Researcher: The target is an anti-sigma factor antagonist from Thermodesulfobacteriota, and the starting design is an 83-residue minibinder.

Target: MDITCTLSNNRALVGLSGRMDAVTAPAFEQHCESLITQGTTAVIADMSGLEYISSAGLRSILSSAKKLRTAGGNLSFCGMTGMVDEVFRVSGFFKMFRVFATKDEALAE

Starting design: MDEDSDEKLDIVLEALEYVLALIIDHKPRGKSSSRVIKALAILLDKLEKISKEIEDDEDLKELVKAIAETIKEIMKELKKKDK

Backbone model:
């Protein structure tokens, strides 16, 4: 899984590509922890490049979201497609998190 | 820390994986609906017991609620196909 990051106006746009599973999910958690340490607590995860997510990936999202909220921020999402969109729908994540169709819409807020 | 919360999350995520295999993979369609309905009923019972025990984890509550609702919908559809 590749992670990209763009910082703007106290927000991080974190691009995820590939697969988020038990092997790769810790990298996302570590990146969010690093952002918190740097003082960035509003995170937008761009899921448009993510092809797969496992239960370990969902656990890491839940853990990271709690850490960001505790730090006074939040975790939101954009660009959901394919299998990952279906996982979010069945798991109820669409009711738990703000999800935008595009990164431009997420950044407009 | 609450090790019971981690155990509960493990159970909930295992239930989610089973449900997703039914929806996304479509491979379980070749199995007896009766066996799948039984497995779903066991998972639903586990989720309802966990739901009663959750106190301070709103994320876990919402996760359990969503998966339980999906299980109920799948069971309803499978029972229709058996008739």
């Amino acid at each position: 899984m590749d992670i990209t990051c763009t910082l703007s106006n106290n927000r991080a746009l974190v691009g995820l590509s590939g697969r988020m599973d038990a092997v790769t999910a810790p990298a996302f958690e570590q990146h969010c922890e690093s952002l918190i340490t740097q003082g960035t607590t509003a995170v937008i995860a761009d899921m448009s490049g993510l092809e797969y997510i496992s239960s370990a990936g969902l656990r890491s999202i839940l853990s990271s979201a709690k850490k960001l909220r505790t730090a006074g921020g939040n975790l939101s999402f954009c660009g959901m497609t394919g299998m990952v969109d279906e996982v979010f729908r069945v798991s109820g994540f669409f009711k738990m998190f703000r999800v935008f169709a595009t990164k431009d819409e997420a950044l407009a807020e | 820390m609450d090790e019971d919360s981690d155990e509960k999350l493990d159970i909930v995520l295992e239930a989610l994986e089973y449900v997703l295999a039914l929806i996304i993979d479509h491979k379980p369609r070749g199995k007896s609906s009766s066996r799948v309905i039984k497995a779903l009923a066991i998972l639903l019972d586990k989720l309802e017991k966990i739901s009663k025990e959750i106190e301070d984890d709103e994320d876990l509550k919402e996760l359990v609620k969503a998966i339980a609702e999906t299980i109920k919908e799948i069971m309803k559809e499978l029972k229709k196909k058996d008739k």

How does it sit?

Modeller: Every structure and binding outcome here is computed, not measured. The binder's first helix runs past the target's Ser55, Arg59, Val87 and Val90, while its third lies against Arg69, Val90, Ser91, Phe93 and Met96. Each candidate makes swaps in the binder and is compared with the working design, the best so far.

Researcher: Take proline in place of Asp2, a loop residue with no steady target contact. Does predicted binding drop?

Modeller: No, it holds steady. Proline makes no lasting contact either, so the interface probably goes undisturbed.

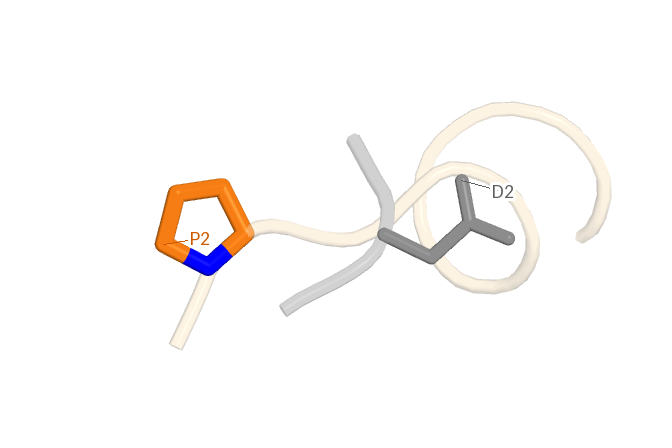
Proline replacing Asp2, with no target residue near enough to draw; close-ups show old side chains gray, new ones orange and target residues blue. Each close-up shows one of several predicted models, with close polar atoms joined by dashes; the description keeps to bonds found in a majority of the models.

Researcher: Leu9 packs against the target's Arg59. Does alanine in its place help or hurt?

Modeller: It hurts predicted binding badly, leaving no reliable pose. Alanine is probably too short to cover the hydrocarbon stretch of the arginine.

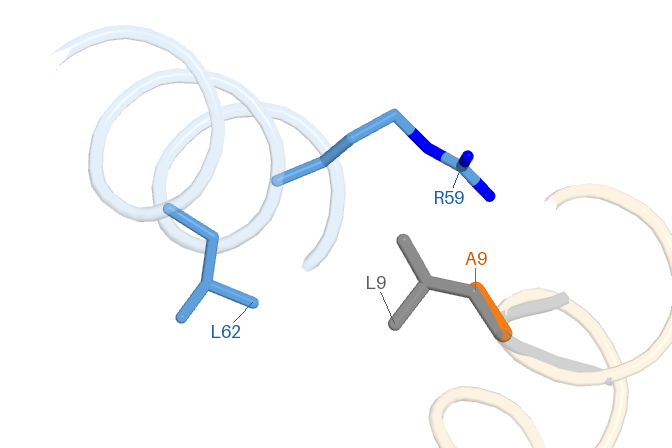
Alanine replacing Leu9, with target Arg59 and Leu62.

Researcher: Asp10 forms a salt bridge with that same arginine. Is phenylalanine in its place a downgrade?

Modeller: Yes, a large predicted downgrade, with no dependable placement. A bulky nonpolar ring likely makes a poor partner for arginine's charged tip here.

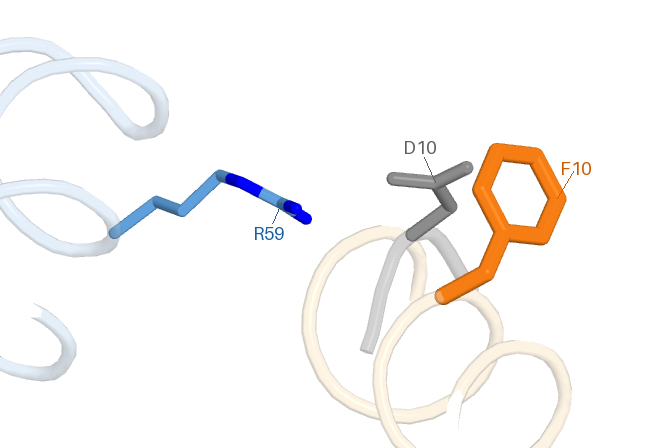
Phenylalanine replacing Asp10, with target Arg59.

Researcher: Leu13 rests on the target's Ser55 and Arg59. What does alanine in its place do to affinity?

Modeller: It sharply lowers predicted affinity, and the pose becomes uncertain. Trimming the leucine presumably leaves a gap between the helices.

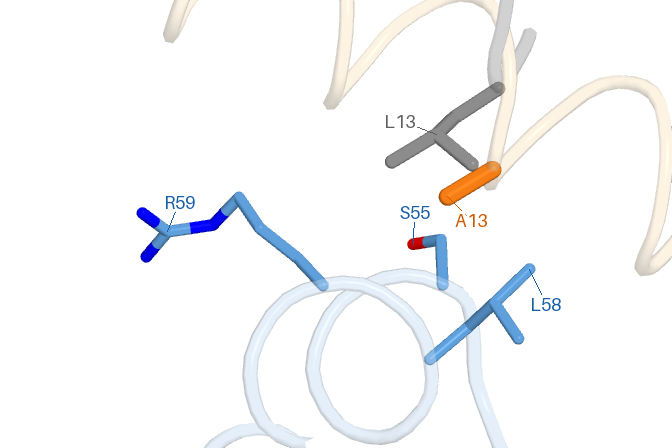
Alanine replacing Leu13, with target Ser55, Leu58 and Arg59.

Researcher: Judge alanine in place of Ile24, which touches the target's Met83 and Glu86. Does binding drop?

Modeller: No, it holds in the prediction. Alanine has no steady contact, and the binder's Ile23 lets go of target Val90, so this edge seems to contribute little.

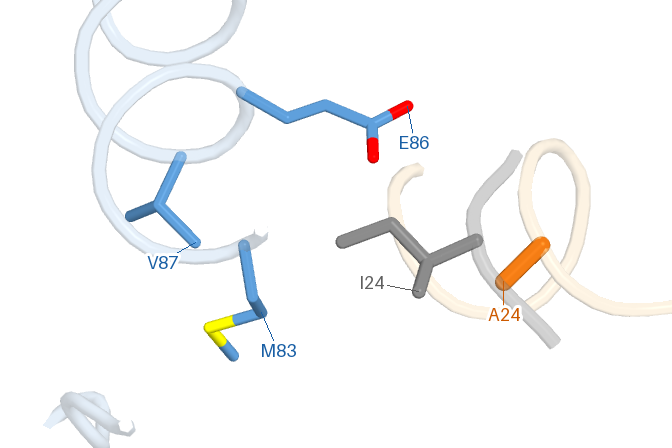
Alanine replacing Ile24, with target Met83, Glu86 and Val87.

Researcher: Consider tryptophan in place of Glu62, valine in place of Leu63 and asparagine in place of Ala66. On the target, Glu62 touches Met96, Leu63 meets Ser91 and Phe93, and Ala66 grazes Val90, Ser91 and Gly92. Help or harm?

Modeller: Predicted binding suffers. Tryptophan hydrogen-bonds to the Gly92 backbone and packs on Gly92, Lys95 and Met96, while asparagine meets Ser91 and Gly92. Valine keeps only Phe93, and the binder's Ile23 loses Val90. The lost packing may outweigh the gains, but no swap can be singled out.

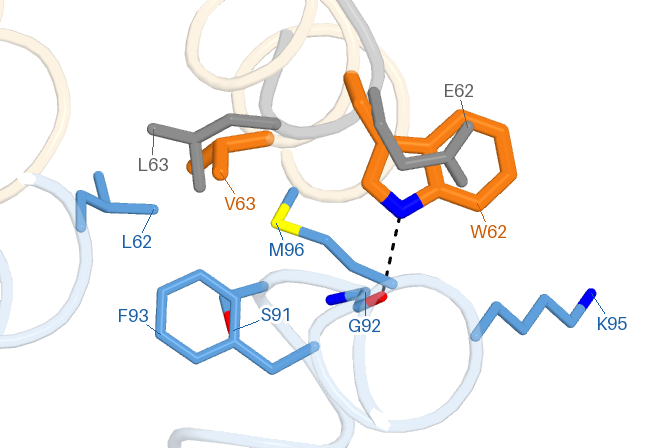
Tryptophan replacing Glu62 and valine replacing Leu63, with target Gly92, Phe93, Lys95 and Met96.

Researcher: Is it a downgrade to put leucine in place of Glu17, leucine in place of Asp57 and glycine in place of Ala66? Glu17 hydrogen-bonds to target Ser55, Asp57 brushes target Lys66, and Ala66 makes those same light contacts.

Modeller: Yes, a severe one in the model, without a trustworthy pose. Leucine's side chain cannot hydrogen-bond and glycine tends to loosen helices; either could contribute.

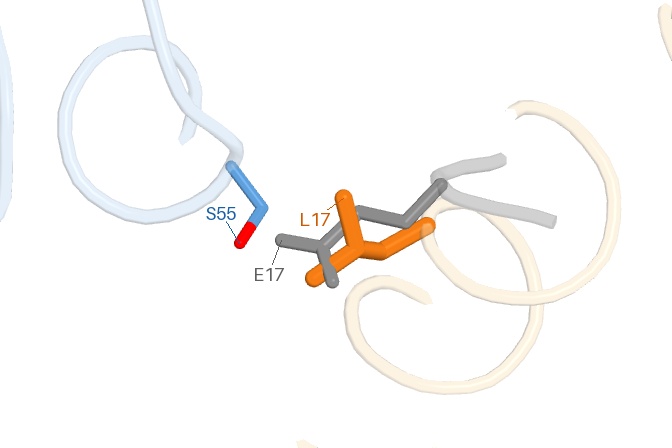
Leucine replacing Glu17, with target Ser55.

Researcher: What happens to affinity with isoleucine in place of Leu9, serine in place of Leu16 and aspartate in place of Glu62? On the target, Leu9 covers Arg59, Leu16 meets Leu58, Val90 and Ser91, and Glu62 touches Met96.

Modeller: Predicted affinity plunges, and no clear pose emerges. A small polar serine in a largely nonpolar patch is one plausible cause among the swaps.

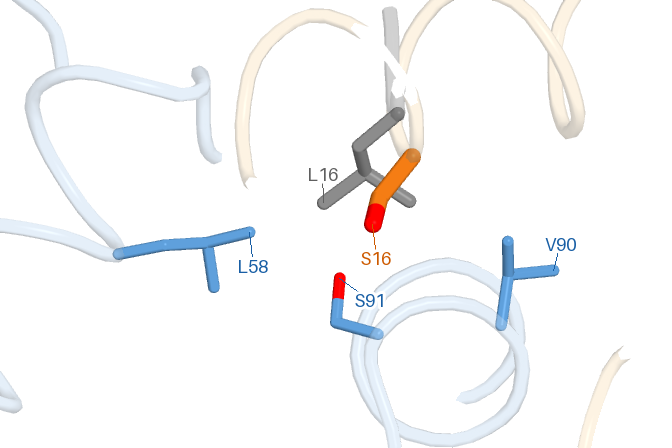
Serine replacing Leu16, with target Leu58, Val90 and Ser91.

Researcher: Judge lysine in place of Leu13, threonine in place of Asp59 and arginine in place of Glu62. Leu13 lies on target Ser55 and Arg59, Asp59 pairs with target Arg69, and both Asp59 and Glu62 touch Met96. Does binding drop?

Modeller: Yes, steeply in the prediction, with no convincing placement. Together the swaps add positive charge opposite an arginine-bearing surface, which may repel it.

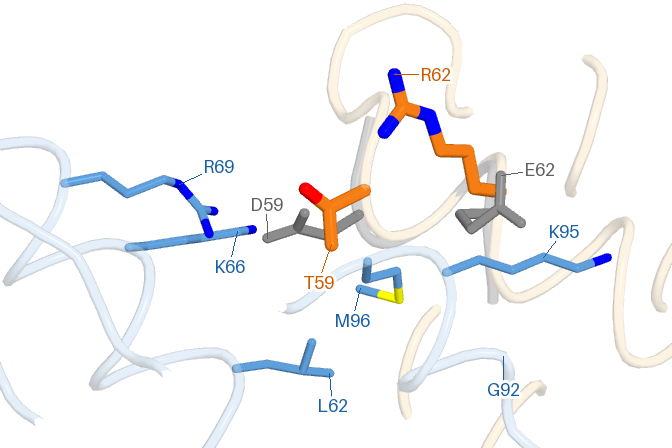
Threonine replacing Asp59 and arginine replacing Glu62, with target Arg69, Lys95 and Met96.

Researcher: Does methionine in place of Glu62, beside target Met96, help or hurt?

Modeller: Neither, by the prediction. Methionine keeps Met96 and adds target Lys95, suggesting the negative charge is dispensable here.

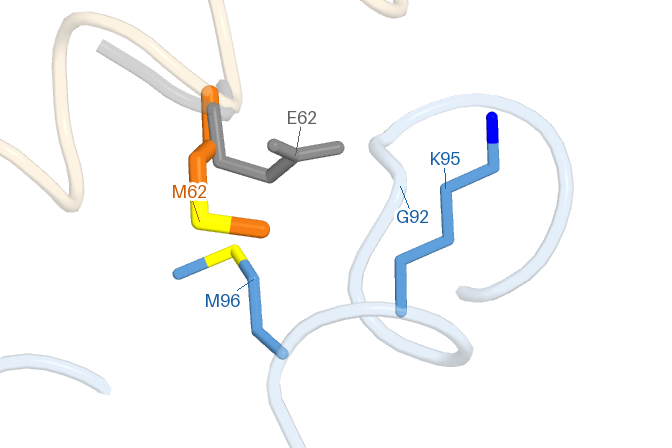
Methionine replacing Glu62, with target Gly92, Lys95 and Met96.

Researcher: Is isoleucine in place of Leu16, against target Leu58, Val90 and Ser91, a downgrade?

Modeller: No, essentially a lateral move in the model. Isoleucine keeps only Ser91, and the binder's Ile23 and Thr70 lose Val90. The contacts don't explain that tolerance, though similar nonpolar bulk may suffice.

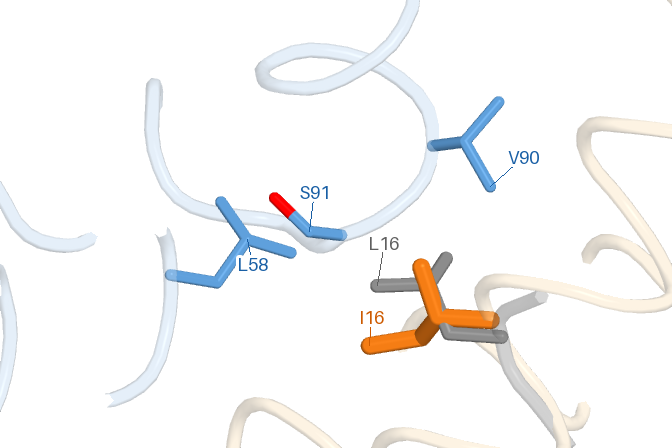
Isoleucine replacing Leu16, with target Leu58, Val90 and Ser91.

Researcher: What does asparagine in place of Glu62, again at target Met96, do to affinity?

Modeller: Predicted affinity is about unchanged. Asparagine still touches Met96, while the binder's Ile24 loses target Glu86. Position 62 appears permissive.

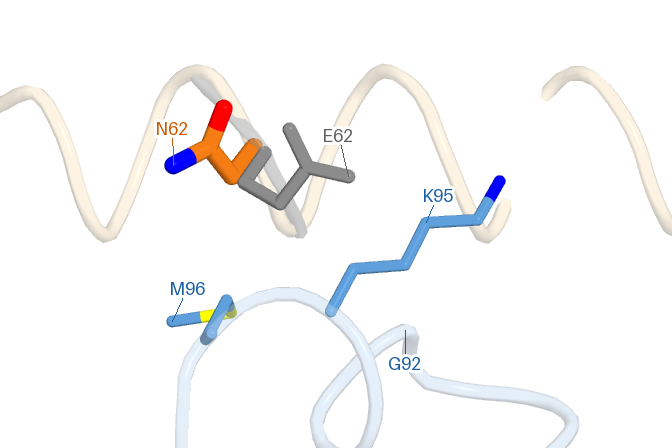
Asparagine replacing Glu62, with target Gly92, Lys95 and Met96.

Researcher: Judge tryptophan in place of Leu9, isoleucine in place of Leu20 and glutamine in place of Asp59. On the target, the old residues meet Arg59, the Val87–Val90 patch, and Arg69 with Met96, respectively. Does binding drop?

Modeller: Yes, the modelled drop is large and the pose unresolved. Crowding, altered packing and the missing charge could each contribute.

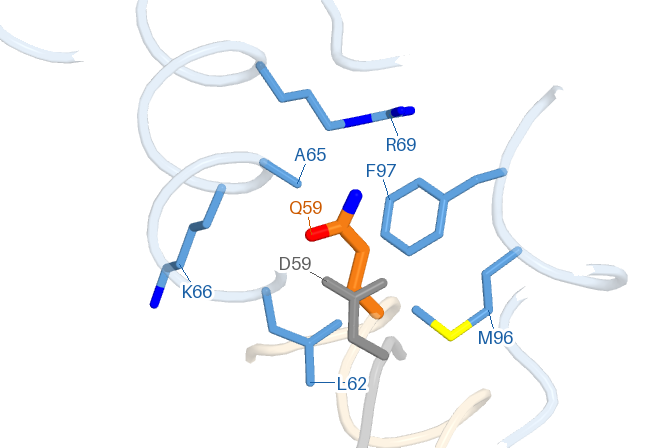
Glutamine replacing Asp59, with target Lys66, Arg69 and Met96.

Researcher: Does leucine alone in place of Asp59, which pairs with target Arg69 and touches Met96, help or hurt?

Modeller: It hurts predicted binding. Leucine packs on the target's Leu62, Ala65, Lys66 and Met96, and the binder's Leu63 gains Met96. That apparently cannot repay the lost salt bridge.

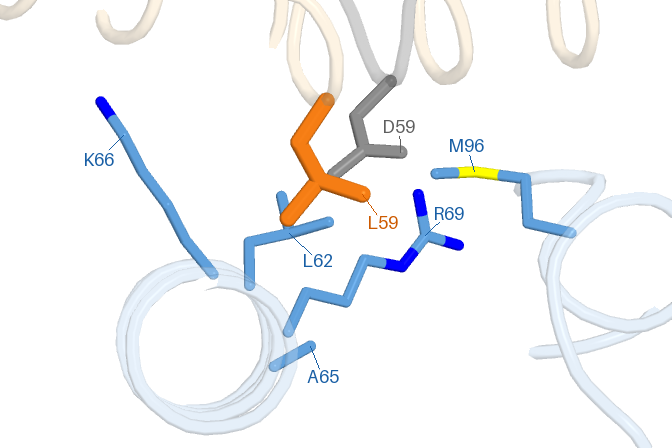
Leucine replacing Asp59, with target Leu62, Ala65, Lys66, Arg69 and Met96.

Researcher: Consider leucine in place of Ile23, phenylalanine in place of Ile67 and alanine in place of Thr70. Ile23 packs on target Glu86 and Val90, Ile67 grazes Val90, and Thr70 rests on it. Is this a downgrade?

Modeller: No, a predicted upgrade, and it becomes the working design. Phe67 packs on target Val90 and Ser91, while Leu23 and Ala70 only skim the target. The binder's Val19 gains Val90, Ala66 gains Gly92, and Leu63 trades Ser91 for Met96; its Ile24 loses Glu86 and Asp59 loses Met96. The ring may fill space that alanine frees, but the credit belongs to the set.

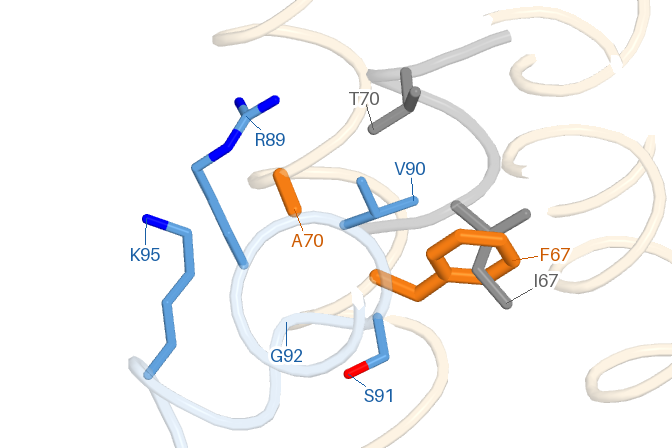
Phenylalanine replacing Ile67 and alanine replacing Thr70, with target Arg89, Val90 and Ser91.

Researcher: Leu63 now touches target Phe93 and Met96. What does phenylalanine in its place do to affinity?

Modeller: It raises predicted affinity and is carried forward. The ring keeps those contacts and adds the target's Leu62 and Ser91, while the binder's Asp59 gains target Lys66. It probably fills this largely hydrophobic patch better.

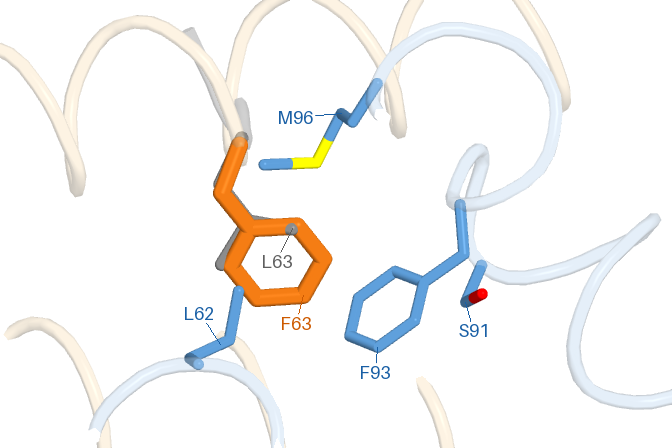
Phenylalanine replacing Leu63, with target Leu62, Ser91, Phe93 and Met96.

Researcher: Judge glutamate in place of Asp6, alanine in place of Ile24 and aspartate in place of Glu73. Asp6 brushes target Arg59, Ile24 now has no steady contact, and Glu73 forms a salt bridge with target Lys95. Does binding drop?

Modeller: No, it climbs in the prediction, making this the working design. Each position behaves as before, and the binder's Leu16 loses target Leu58, so the contacts don't explain the gain.

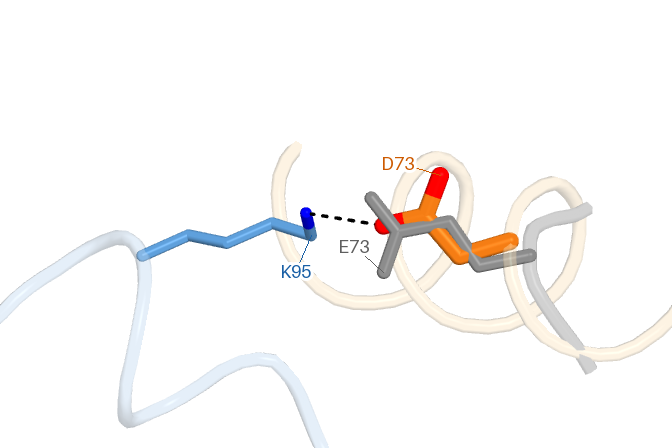
Aspartate replacing Glu73, with target Lys95.

Researcher: Does valine in place of Ile54, a loop residue without steady target contact, help or hurt?

Modeller: Neither, as modelled. Valine also stays clear, so this small trim probably goes unfelt at the interface.

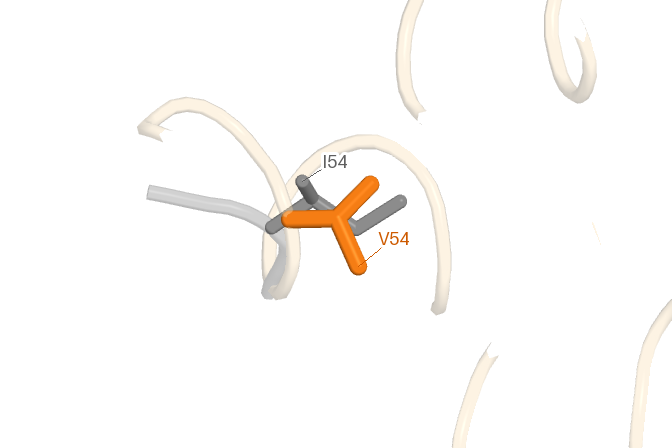
Valine replacing Ile54, with no target residue near enough to draw.

Researcher: Is it a downgrade to put threonine in place of Asp10, alanine in place of Val19 and valine in place of Leu23? Asp10 pairs with target Arg59, and both others now pack on target Val90.

Modeller: No, a predicted lateral move, so the working design stands. Threonine hydrogen-bonds to Arg59, while Ala19 and Val23 only graze Val90. The binder's Leu16 regains target Leu58, and Asp59 forms a salt bridge with target Lys66, perhaps compensating. A polar partner for Arg59 may be enough.

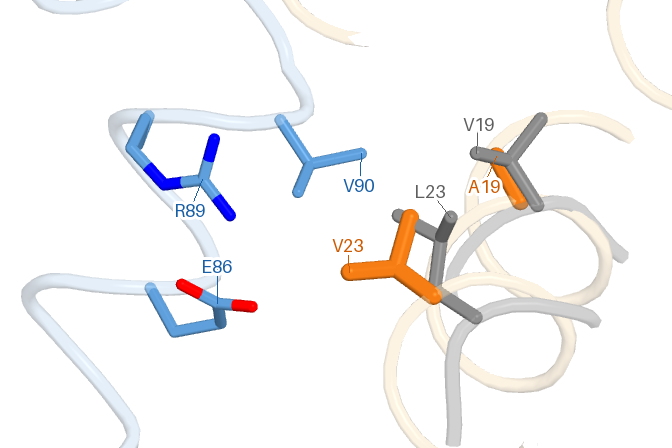
Valine replacing Leu23 and alanine replacing Val19, with target Glu86, Arg89 and Val90.

Researcher: Which design is best overall?

Modeller: The one carrying Glu6, Leu23, Ala24, Phe63, Phe67, Ala70 and Asp73. It has a confidently modelled interface and far better predicted binding than the start.

Final design: MDEDSEEKLDIVLEALEYVLALLADHKPRGKSSSRVIKALAILLDKLEKISKEIEDDEDLKEFVKAFAEAIKDIMKELKKKDK

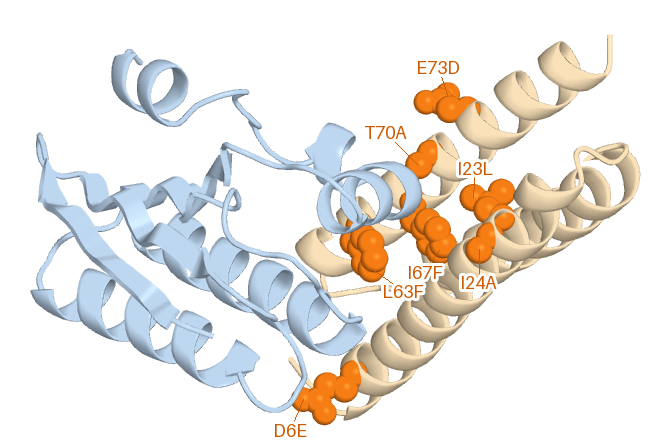
The final complex, target pale blue and binder pale orange, with side chains that differ from the start as orange spheres.

Researcher: What does this target want from a binder?

Modeller: The predictions favor a nonpolar centre with polar partners around it. On the binder's first helix, they favor leucines at 9 and 13 against target Arg59, with aspartate or possibly threonine at 10 meeting its tip. Nonpolar bulk at 16 and 20 near target Val90, and Glu17 at target Ser55, also seem worth keeping, though their losses come only in combinations.

On the third helix, they favor phenylalanine at 63 against the target's Leu62, Phe93 and Met96, and the set that includes Phe67 and Ala70 by Val90. Acidic side chains suit the target's basic rim: Asp59 faces Arg69, Asp73 faces Lys95, and Glu77 faces Arg89. Binder positions 2, 24, 54 and 62 tolerate the single swaps tried.

The predictions argue against shrinking Leu9 or Leu13 to alanine, putting phenylalanine at 10, or trading Asp59's charge for nonpolar contact, and probably against adding positive charge along this face.